The target was a rhodanese-like domain-containing protein from Marivivens.

Target sequence: MFQMLRSAMTPAAPANRVTVQDAIAKSKTDEVVVIDVRDISEIKASGMAEGAVHVPLATLQMKANPSSPECLDVFKSGKPVAVYCAAGGRAGMAVQALQGFGYDAHNIGGFGHWAQAGGPVRR

Starting minibinder: SESIFELLSRQIEKFFEVLRENDYEGDLRFYKQQYEIRKKKGEEALFRLVINMHKDAAGLFPDFDRLFKEFLEELEKQ

Folding the sequences together gives this model.
């Protein structure tokens, strides 16, 4: 137990981490790809980050795999990828998959974090 | 007298209640699926789920952060 807790509580290495604040700033200058991995019903209820691309988690492996003919052009831009969902759980899984493909992917949490930080929203 | 498995399961249910109360239905559904999978894989897998859930939700509501602090305190008693 203590080894699992210690490992889980170890701070992430200092990295070029894109925070939600960084993603908001970078989105204004088109320097980041923002991905919303929620279901469409959640987006209809709350709106989404302005400029974000909707890629439901269930389709992400296919849409982001650079070897797939269905890979979206947004993933080919070379920009960092900032991912959110409602509370961050689905975004974390998405980031792991994206990192496995070699993308510079970052979990920026949930739509609430984006909105709390003053991120622009569209309906 | 509570086992580690029971402690982890109770923590996950508390986390589910906060998600439900704040209308996080998509994440609630996602974590419930993860919980069923992790229960079958054992105590370590379930522990990692608990940690990841709280790291993910950090900062959304004070209730999530408070819940995690209380969990760590209970874990120290084991």
């Amino acid at each position: 137990m203590f080894q699992m807790l210690r490992s889980a509580m170890t701070p992430a290495a200092p990295a070029n981490r894109v925070t939600v604040q960084d993603a908001i700033a970078k989105s204004k200058t088109d320097e980041v790809v923002v991905i919303d991995v929620r279901d469409i019903s959640e987006i209809k209820a709350s709106g989404m980050a302005e400029g974000a691309v909707h890629v439901p988690l269930a389709t992400l492996q296919m849409k982001a795999n650079p070897s797939s003919p269905e890979c979206l052009d947004v993933f080919k831009s070379g920009k960092p990828v900032a991912v959110y969902c409602a509370a961050g759980g689905r975004a974390g899984m998405a980031v792991q998959a994206l990192q496995g493909f070699g993308y510079d992917a970052h979990n920026i949490g949930g739509f609430g974090h984006w909105a709390q930080a003053g991120g622009p929203v569209r309906r | 007298s509570e086992s580690i498995f029971e402690l982890l399961s109770r923590q996950i249910e508390k986390f589910f209640e906060v998600l439900r109360e704040n209308d996080y239905e998509g994440d609630l559904r996602f974590y419930k699926q993860q919980y069923e999978i992790r229960k079958k894989k054992g105590e370590e897998a379930l522990f990692r789920l608990v940690i990841n859930m709280h790291k993910d939700a950090a900062g959304l509501f004070p209730d999530f952060d408070r819940l995690f602090k209380e969990f760590l305190e209970e874990l120290e008693k084991q």

Every structure and outcome here reflects a computer prediction of the interface, and none was measured in a lab.

The first design, R29E/F47I/A58T, was predicted to bind less avidly than the starting binder, which served as the reference until something beat it. In the reference, Arg29 formed a salt bridge with target Asp39, Phe47 lay against target Met1, Met4 and Leu5, and the backbone of Ala58 hydrogen-bonded to target His113. The variant could not be placed reliably, so the reversed charge and the smaller hydrophobic side chain were only suspects.

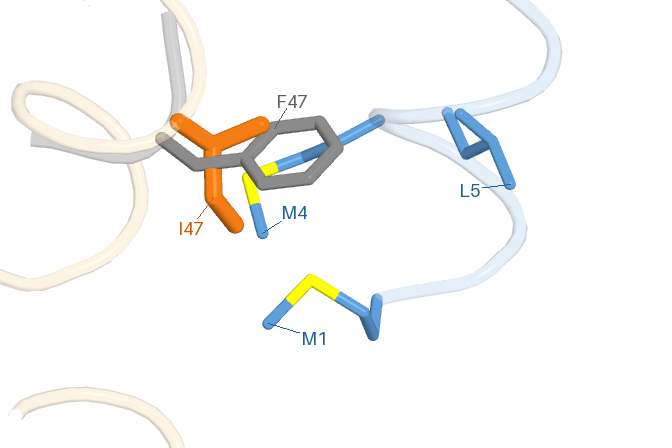
F47I laid onto the earlier pose, with the old side chain in gray, the new one in orange, and target Met1, Met4 and Leu5 in blue. In every panel, a dashed line is a polar contact in that particular model; a bond that most other predictions lack is treated as absent in the text.

R29Q/D56N came out as a predicted upgrade to binding. Binder Gln29, on helix 2, gave up the salt bridge but also removed a positive charge from beside target Arg90. On helix 3, Asn56 rested against target Gly88 as the aspartate had, and binder Phe61 gained contact with target Ala87. Neutral amides may have suited these surroundings better than charges, though neither substitution was tested alone. This design became the reference.

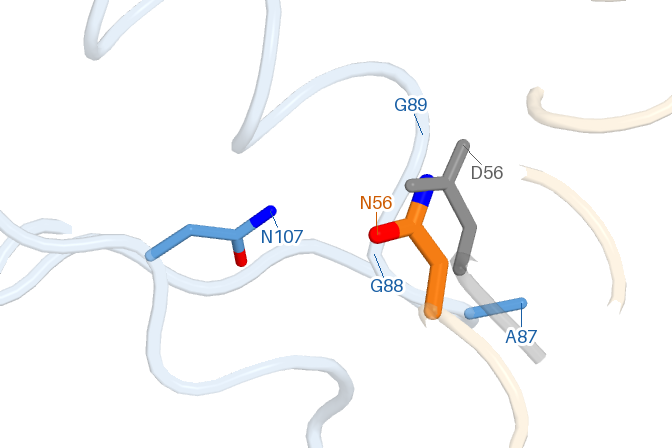
D56N with target Ala87, Gly88, Gly89 and Asn107.

When E43S/R48H was introduced, modelled binding was essentially unchanged. On binder helix 3, Glu43 had only grazed target Met4, and Arg48 had brushed target Ser7 and Ala8. Neither replacement made lasting contact, suggesting there had been little to lose at this edge. The reference stayed as it was.

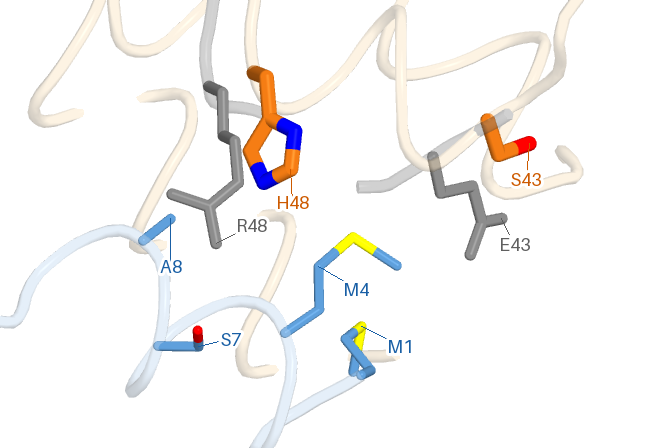
E43S/R48H with target Met1, Met4, Ser7 and Ala8.

Carrying F47L/F61T, the binder was predicted to be stronger than the reference. Binder Phe47 had been touching target Leu5 and Ala8, whereas Leu47 met Met1, Met4 and Leu5, greasy partners well suited to leucine. Thr61, in the loop after helix 3, dropped the contact with target Ala87.

Elsewhere, binder Asp27 gained a hydrogen bond to the backbone of target Gly89, the backbone of binder Gly59 bonded to target Gln116, and binder Ile51 reached target Leu5, while binder Glu44 left target Met4. The benefit may have come from this broader resettling. Both substitutions were carried forward.

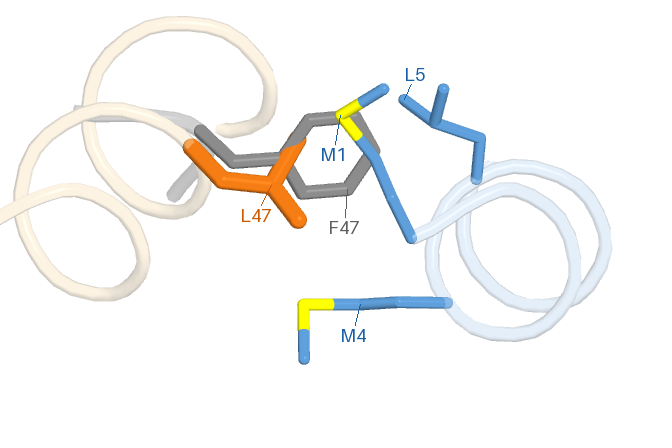
F47L with target Met1, Met4 and Leu5, the old binder laid onto the new pose.

With L47F/A57G, the predicted grip loosened sharply, and no dependable binding arrangement emerged. Binder Leu47 had engaged the target's N-terminal segment, while Ala57 lightly touched target Ala87 and His113. Earlier designs had docked with Phe47, so glycine may have added to the damage by loosening the end of helix 3.

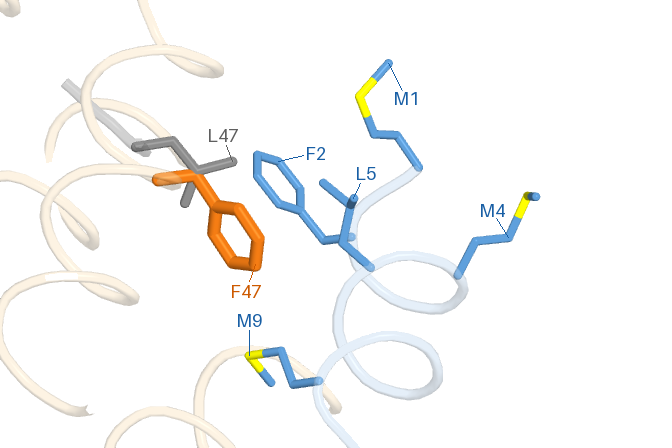
L47F with target Met1, Phe2, Met4, Leu5 and Met9.

Given L7E/I51L/F71Y, the binder was expected to bind far worse. In the reference, Leu7 skimmed target Met1, Ile51 sat against target Leu5 and Ala8, and Phe71 also met that leucine. The variant's position was too uncertain to reveal new contacts. Adding a charge and a hydroxyl around a hydrophobic patch, while reshaping one of its side chains, plausibly spoiled the fit.

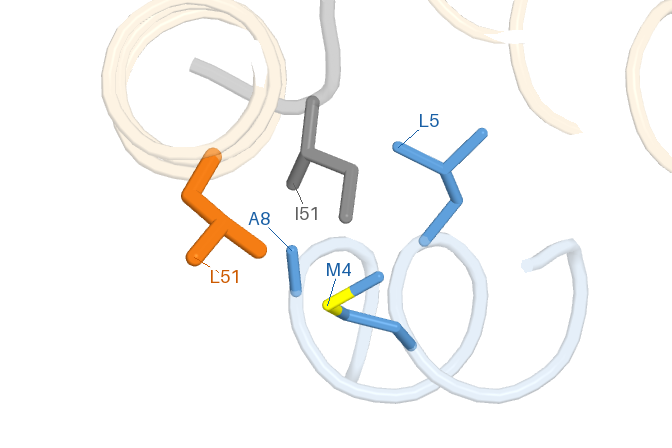
I51L with target Met4, Leu5 and Ala8.

The L19F/R48W/A57V mutant was predicted to bind much less avidly than the reference. Binder Leu19 and Ala57 had both been just within reach of target Ala87, and Arg48 had no consistent partner. All three replacements were bulkier, so crowding near that target loop was one possibility, but there was no trustworthy structure to confirm it.

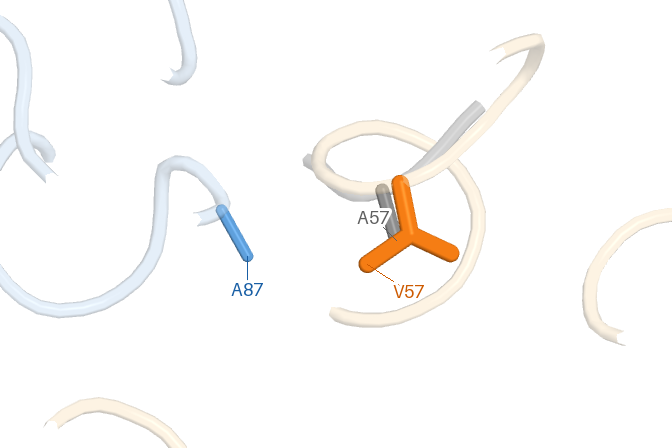
A57V with target Ala87.

K55W/L60F/L72Q amounted to a large downgrade in computed binding. Binder Trp55 touched target Met9 and Pro11 and hydrogen-bonded to the backbone of Ala8, which the lysine had only grazed. Binder Gln72 added a bond to the backbone of target Met9, and helix 1 gained contacts too.

However, binder Leu60 had nestled against target Ala87, Gly112 and His113, with a backbone bond to Gln116. Phe60 instead lay along target Asn107, Ile108, Gly109 and His113. Binder Asp27 lost its bond to target Ala87, and binder Phe30 left target Gly89. The new contacts apparently could not pay for disturbing the hold on this loop.

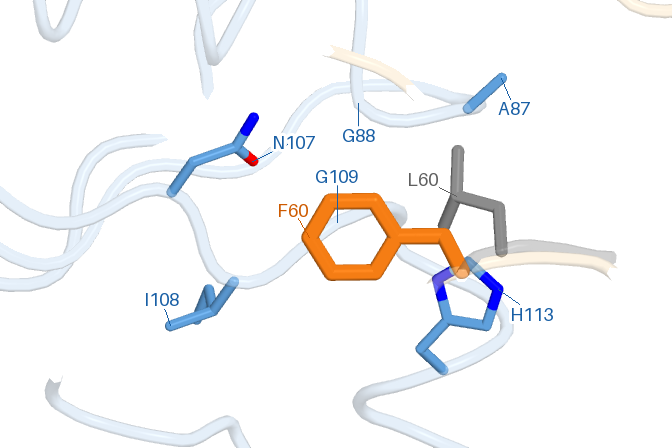
L60F with target Ala87, Gly88, Asn107, Ile108, Gly109 and His113, the old binder laid onto the new pose.

Introducing L19K/I51V greatly weakened predicted binding and left the docking unresolved. Valine shortened the binder side chain that had reached target Leu5 and Ala8, and lysine put a charge where binder Leu19 had made only marginal contact with target Ala87. That leucine may have mattered more for the binder's own fold.

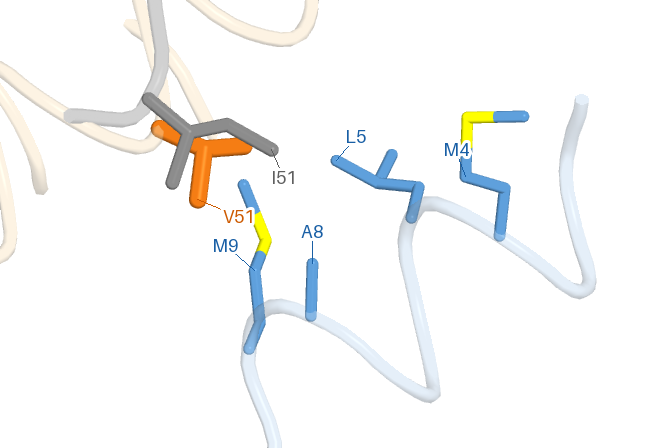
I51V with target Met4, Leu5, Ala8 and Met9.

With D27M/K55L, the design was modelled as a far weaker binder, with no settled position on the target. Binder Asp27 had hydrogen-bonded to the backbone of target Ala87, Gly88 and Gly89 and formed a salt bridge with Arg90. A carboxylate suits a run of backbone NH groups beside a positive charge, and methionine cannot reproduce that chemistry. As binder Lys55 had hardly touched target Ala8, losing the aspartate was the likelier cause.

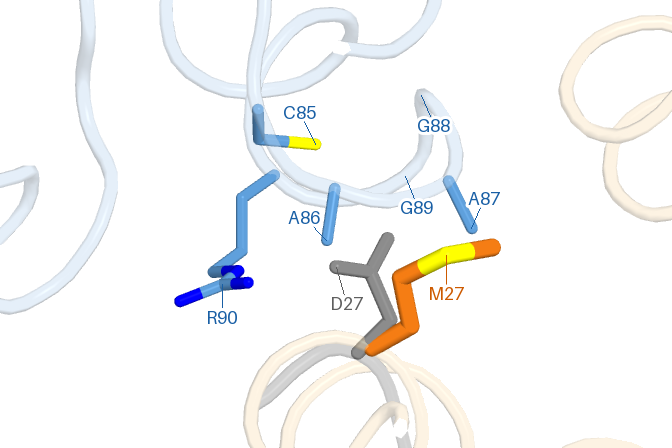
D27M laid onto the earlier pose, with target residues Cys85 through Arg90.

The computed grip of the F30Y/L72Q variant loosened. Binder Tyr30 kept the phenylalanine's contacts with target Gly89, Arg90 and Met93, and Gln72 again bonded to the backbone of target Met9. There were other gains, including helix 1 contacts with target Phe2, but binder Leu47 and Ile51 lost target Met4 and Leu5, respectively. That hydrophobic packing may have been worth more than the additions.

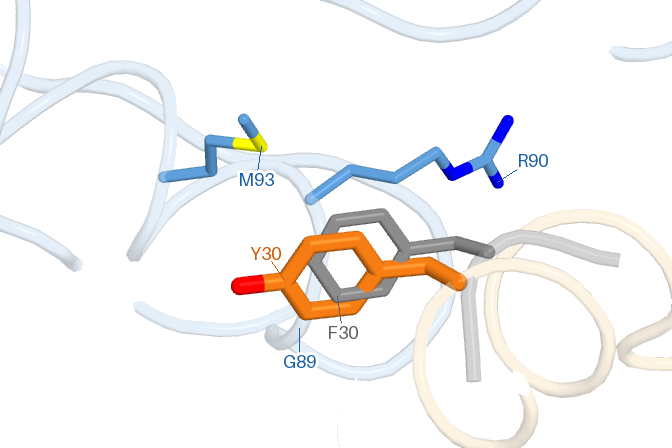
F30Y with target Gly89, Arg90 and Met93.

Given F71Q/E76Q, the binder was predicted to bind much worse. On its helix 4, Phe71 had covered target Leu5, while Glu76 made only glancing contact with target Phe2. No reliable complex emerged, but trading an aromatic ring for a polar amide beside a leucine seemed the more costly change.

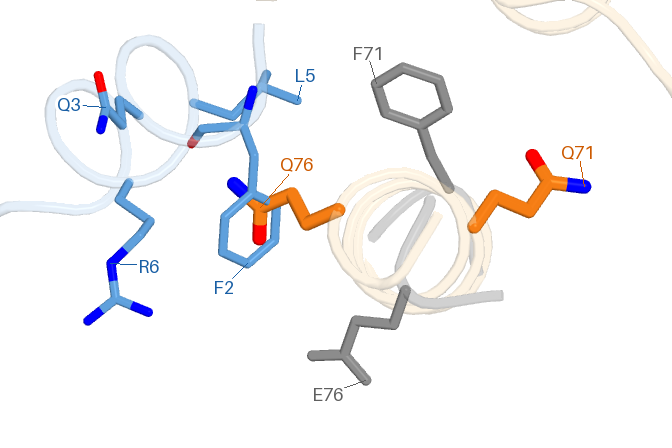
F71Q/E76Q laid onto the earlier pose, with target Phe2, Gln3, Leu5 and Arg6.

The F30N/R48F/A57T mutant was expected to bind more avidly than the reference. Binder Asn30 still met target Gly89, Arg90 and Met93, Phe48 found no regular partner, and Thr57 brushed target Ala87 and His113 just as alanine had. The visible gains were at binder Asp27, which added hydrogen bonds to the backbone of target Ala86 and Arg90, pressed against that arginine, and was no longer close to the negative charge of target Glu42. A smaller, polar neighbor at position 30 may have let it seat better. All three substitutions entered the new reference.

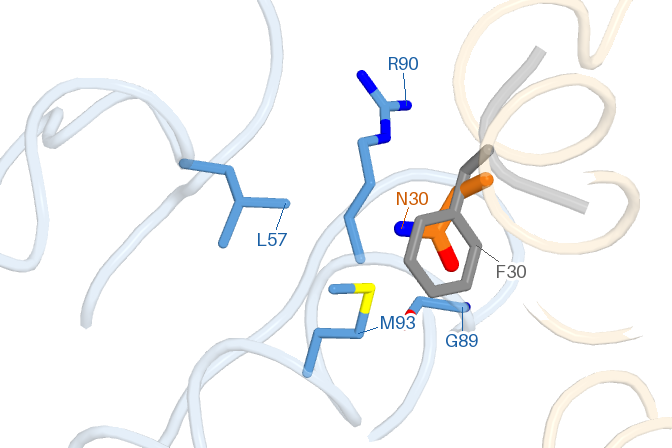
F30N with target Leu57, Gly89, Arg90 and Met93.

N30F/L60T registered as a severe downgrade to predicted binding, without a credible docked structure. It restored the ring at binder position 30 and put a short, polar side chain where Leu60 had fitted among target Ala87, Gly112 and His113. Since earlier designs had docked with Phe30, losing the leucine probably contributed.

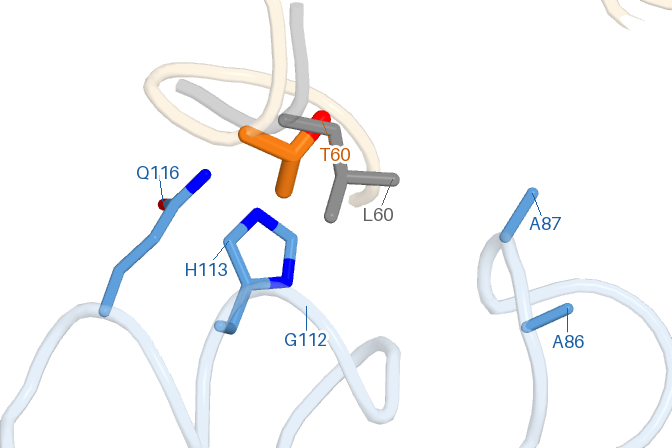
L60T laid onto the earlier pose, with target Ala86, Ala87, Gly112, His113 and Gln116.

When T57S/D65L went into the reference, computed binding fell steeply and the binder's placement became uncertain. Its Thr57 had only skimmed target Ala87 and His113, and its Asp65, on helix 4, had no stable contact with the target. The contacts did not explain this result.

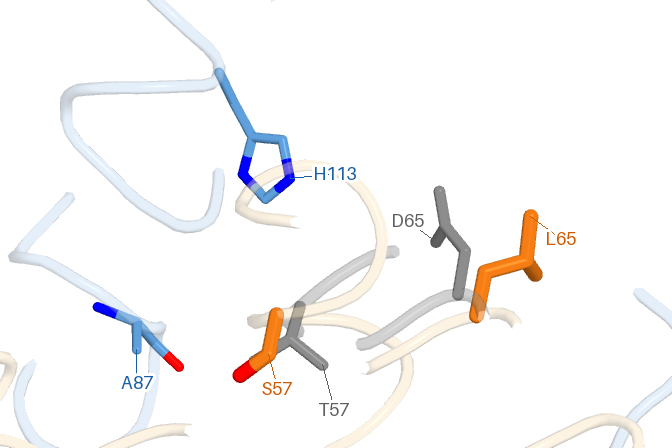
T57S/D65L laid onto the earlier pose, with target Ala87 and His113.

Carrying Y24F/N30F, the binder was predicted to be much weaker than the reference. Both positions kept their target partners: Ala86 and Ala87 for Phe24, and Gly89, Arg90 and Met93 for Phe30. Yet binder Asp27 lost its recently gained backbone bonds to target Ala86 and Arg90, along with its close fit against the arginine. This supported the idea that Asn30 helped through Asp27, although removing the tyrosine hydroxyl could also have hurt.

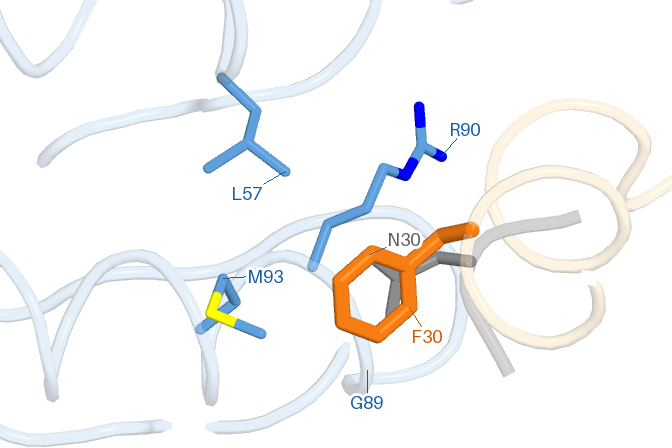
N30F with target Leu57, Gly89, Arg90 and Met93.

The modelled grip of Y24F/D65L slackened greatly, leaving no clear view of its contacts. Binder Tyr24 had rested on target Ala86 and Ala87, while Asp65 lacked a persistent target partner. Each substitution had now appeared in two poorly performing designs, but never alone. The hydroxyl, the aspartate or both may have supported the binder's own shape.

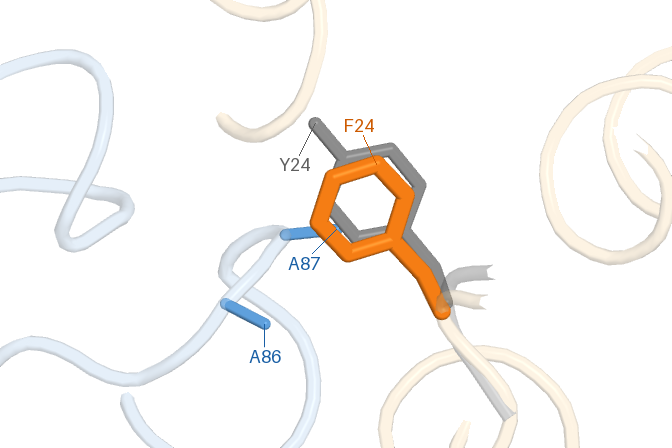
Y24F laid onto the earlier pose, with target Ala86 and Ala87.

Given F48R/F68L, the binder was expected to bind about as well as before, and the reference was retained. Binder position 48 made no lasting contact with either side chain, and Leu68 met target Met9 just as Phe68 had. This suggested that either hydrophobic residue could serve at 68, and that Phe48 had contributed little to the earlier gain.

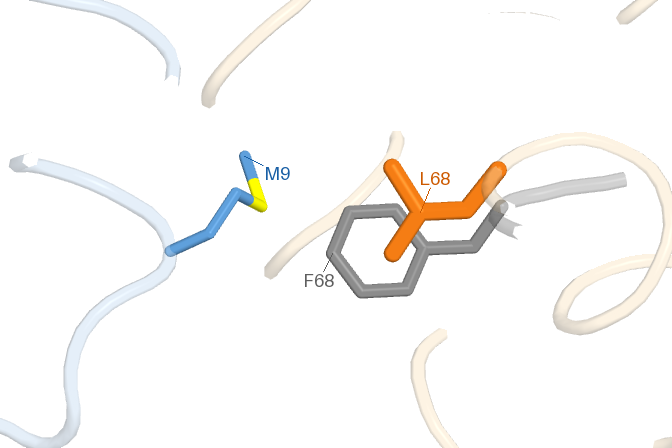
F68L with target Met9.

The N30R/I51N mutant was predicted to bind far less avidly and could not be docked with confidence. Binder Asn30 had lain against target Arg90, where a second arginine could bring both repulsion and crowding. Binder Ile51 had been touching target Met9, an unpromising partner for polar asparagine. Either change could have caused the loss.

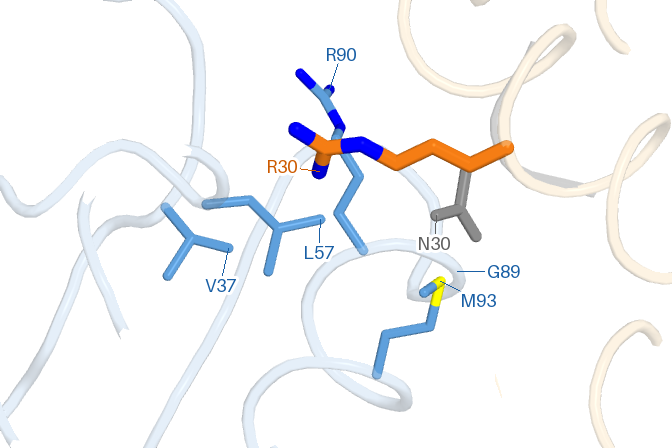
N30R laid onto the earlier pose, with target Val37, Leu57, Gly89, Arg90 and Met93.

The best design overall was therefore R29Q/F30N/F47L/R48F/D56N/A57T/F61T. It was predicted to bind far better than the starting binder, and its interface was modelled with confidence.

Final sequence: SESIFELLSRQIEKFFEVLRENDYEGDLQNYKQQYEIRKKKGEEALLFLVINMHKNTAGLTPDFDRLFKEFLEELEKQ

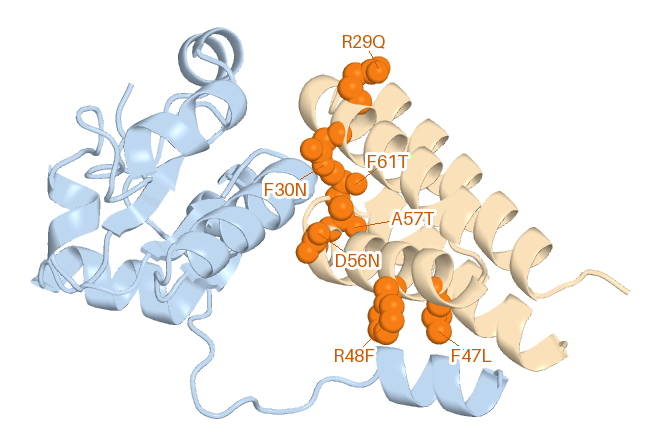
The whole final complex, with the target in pale blue, the binder in pale orange, and side chains that differ from the start as orange spheres.

The predictions favored a close polar fit to the target's Ala86 to Arg90 stretch. Binder Asp27 sat at its center, combining backbone hydrogen bonds with a salt bridge to target Arg90. Binder Tyr31 and Asn56 added further bonds to that backbone, and Tyr24 covered the two target alanines. The better designs had neutral glutamine at binder position 29, and the best had compact asparagine at 30. Nearby, the binder's loop at 58 to 60 offered its backbone to target His113 and Gln116, with leucine the favored side chain at 60.

Along the target's N-terminal helix, the predictions favored hydrophobic partners: binder Leu47 and Leu75 for target Leu5, and binder Ile51 with phenylalanine or leucine at 68 for target Met9. Binder His54 also met that methionine, and binder Glu76 formed a salt bridge with target Arg6.

Because substitutions always came in groups, the warnings remained inferences. The predictions argued against removing the binder's carboxylate at 27, placing a bulky or positive residue at 30, swapping Leu60 for a ring or a short polar group, and making 51 or 71 polar. They also suggested care with binder Tyr24 and Asp65, and they did not favor extra contacts gained at the expense of the hold on the target's loop or N-terminal helix.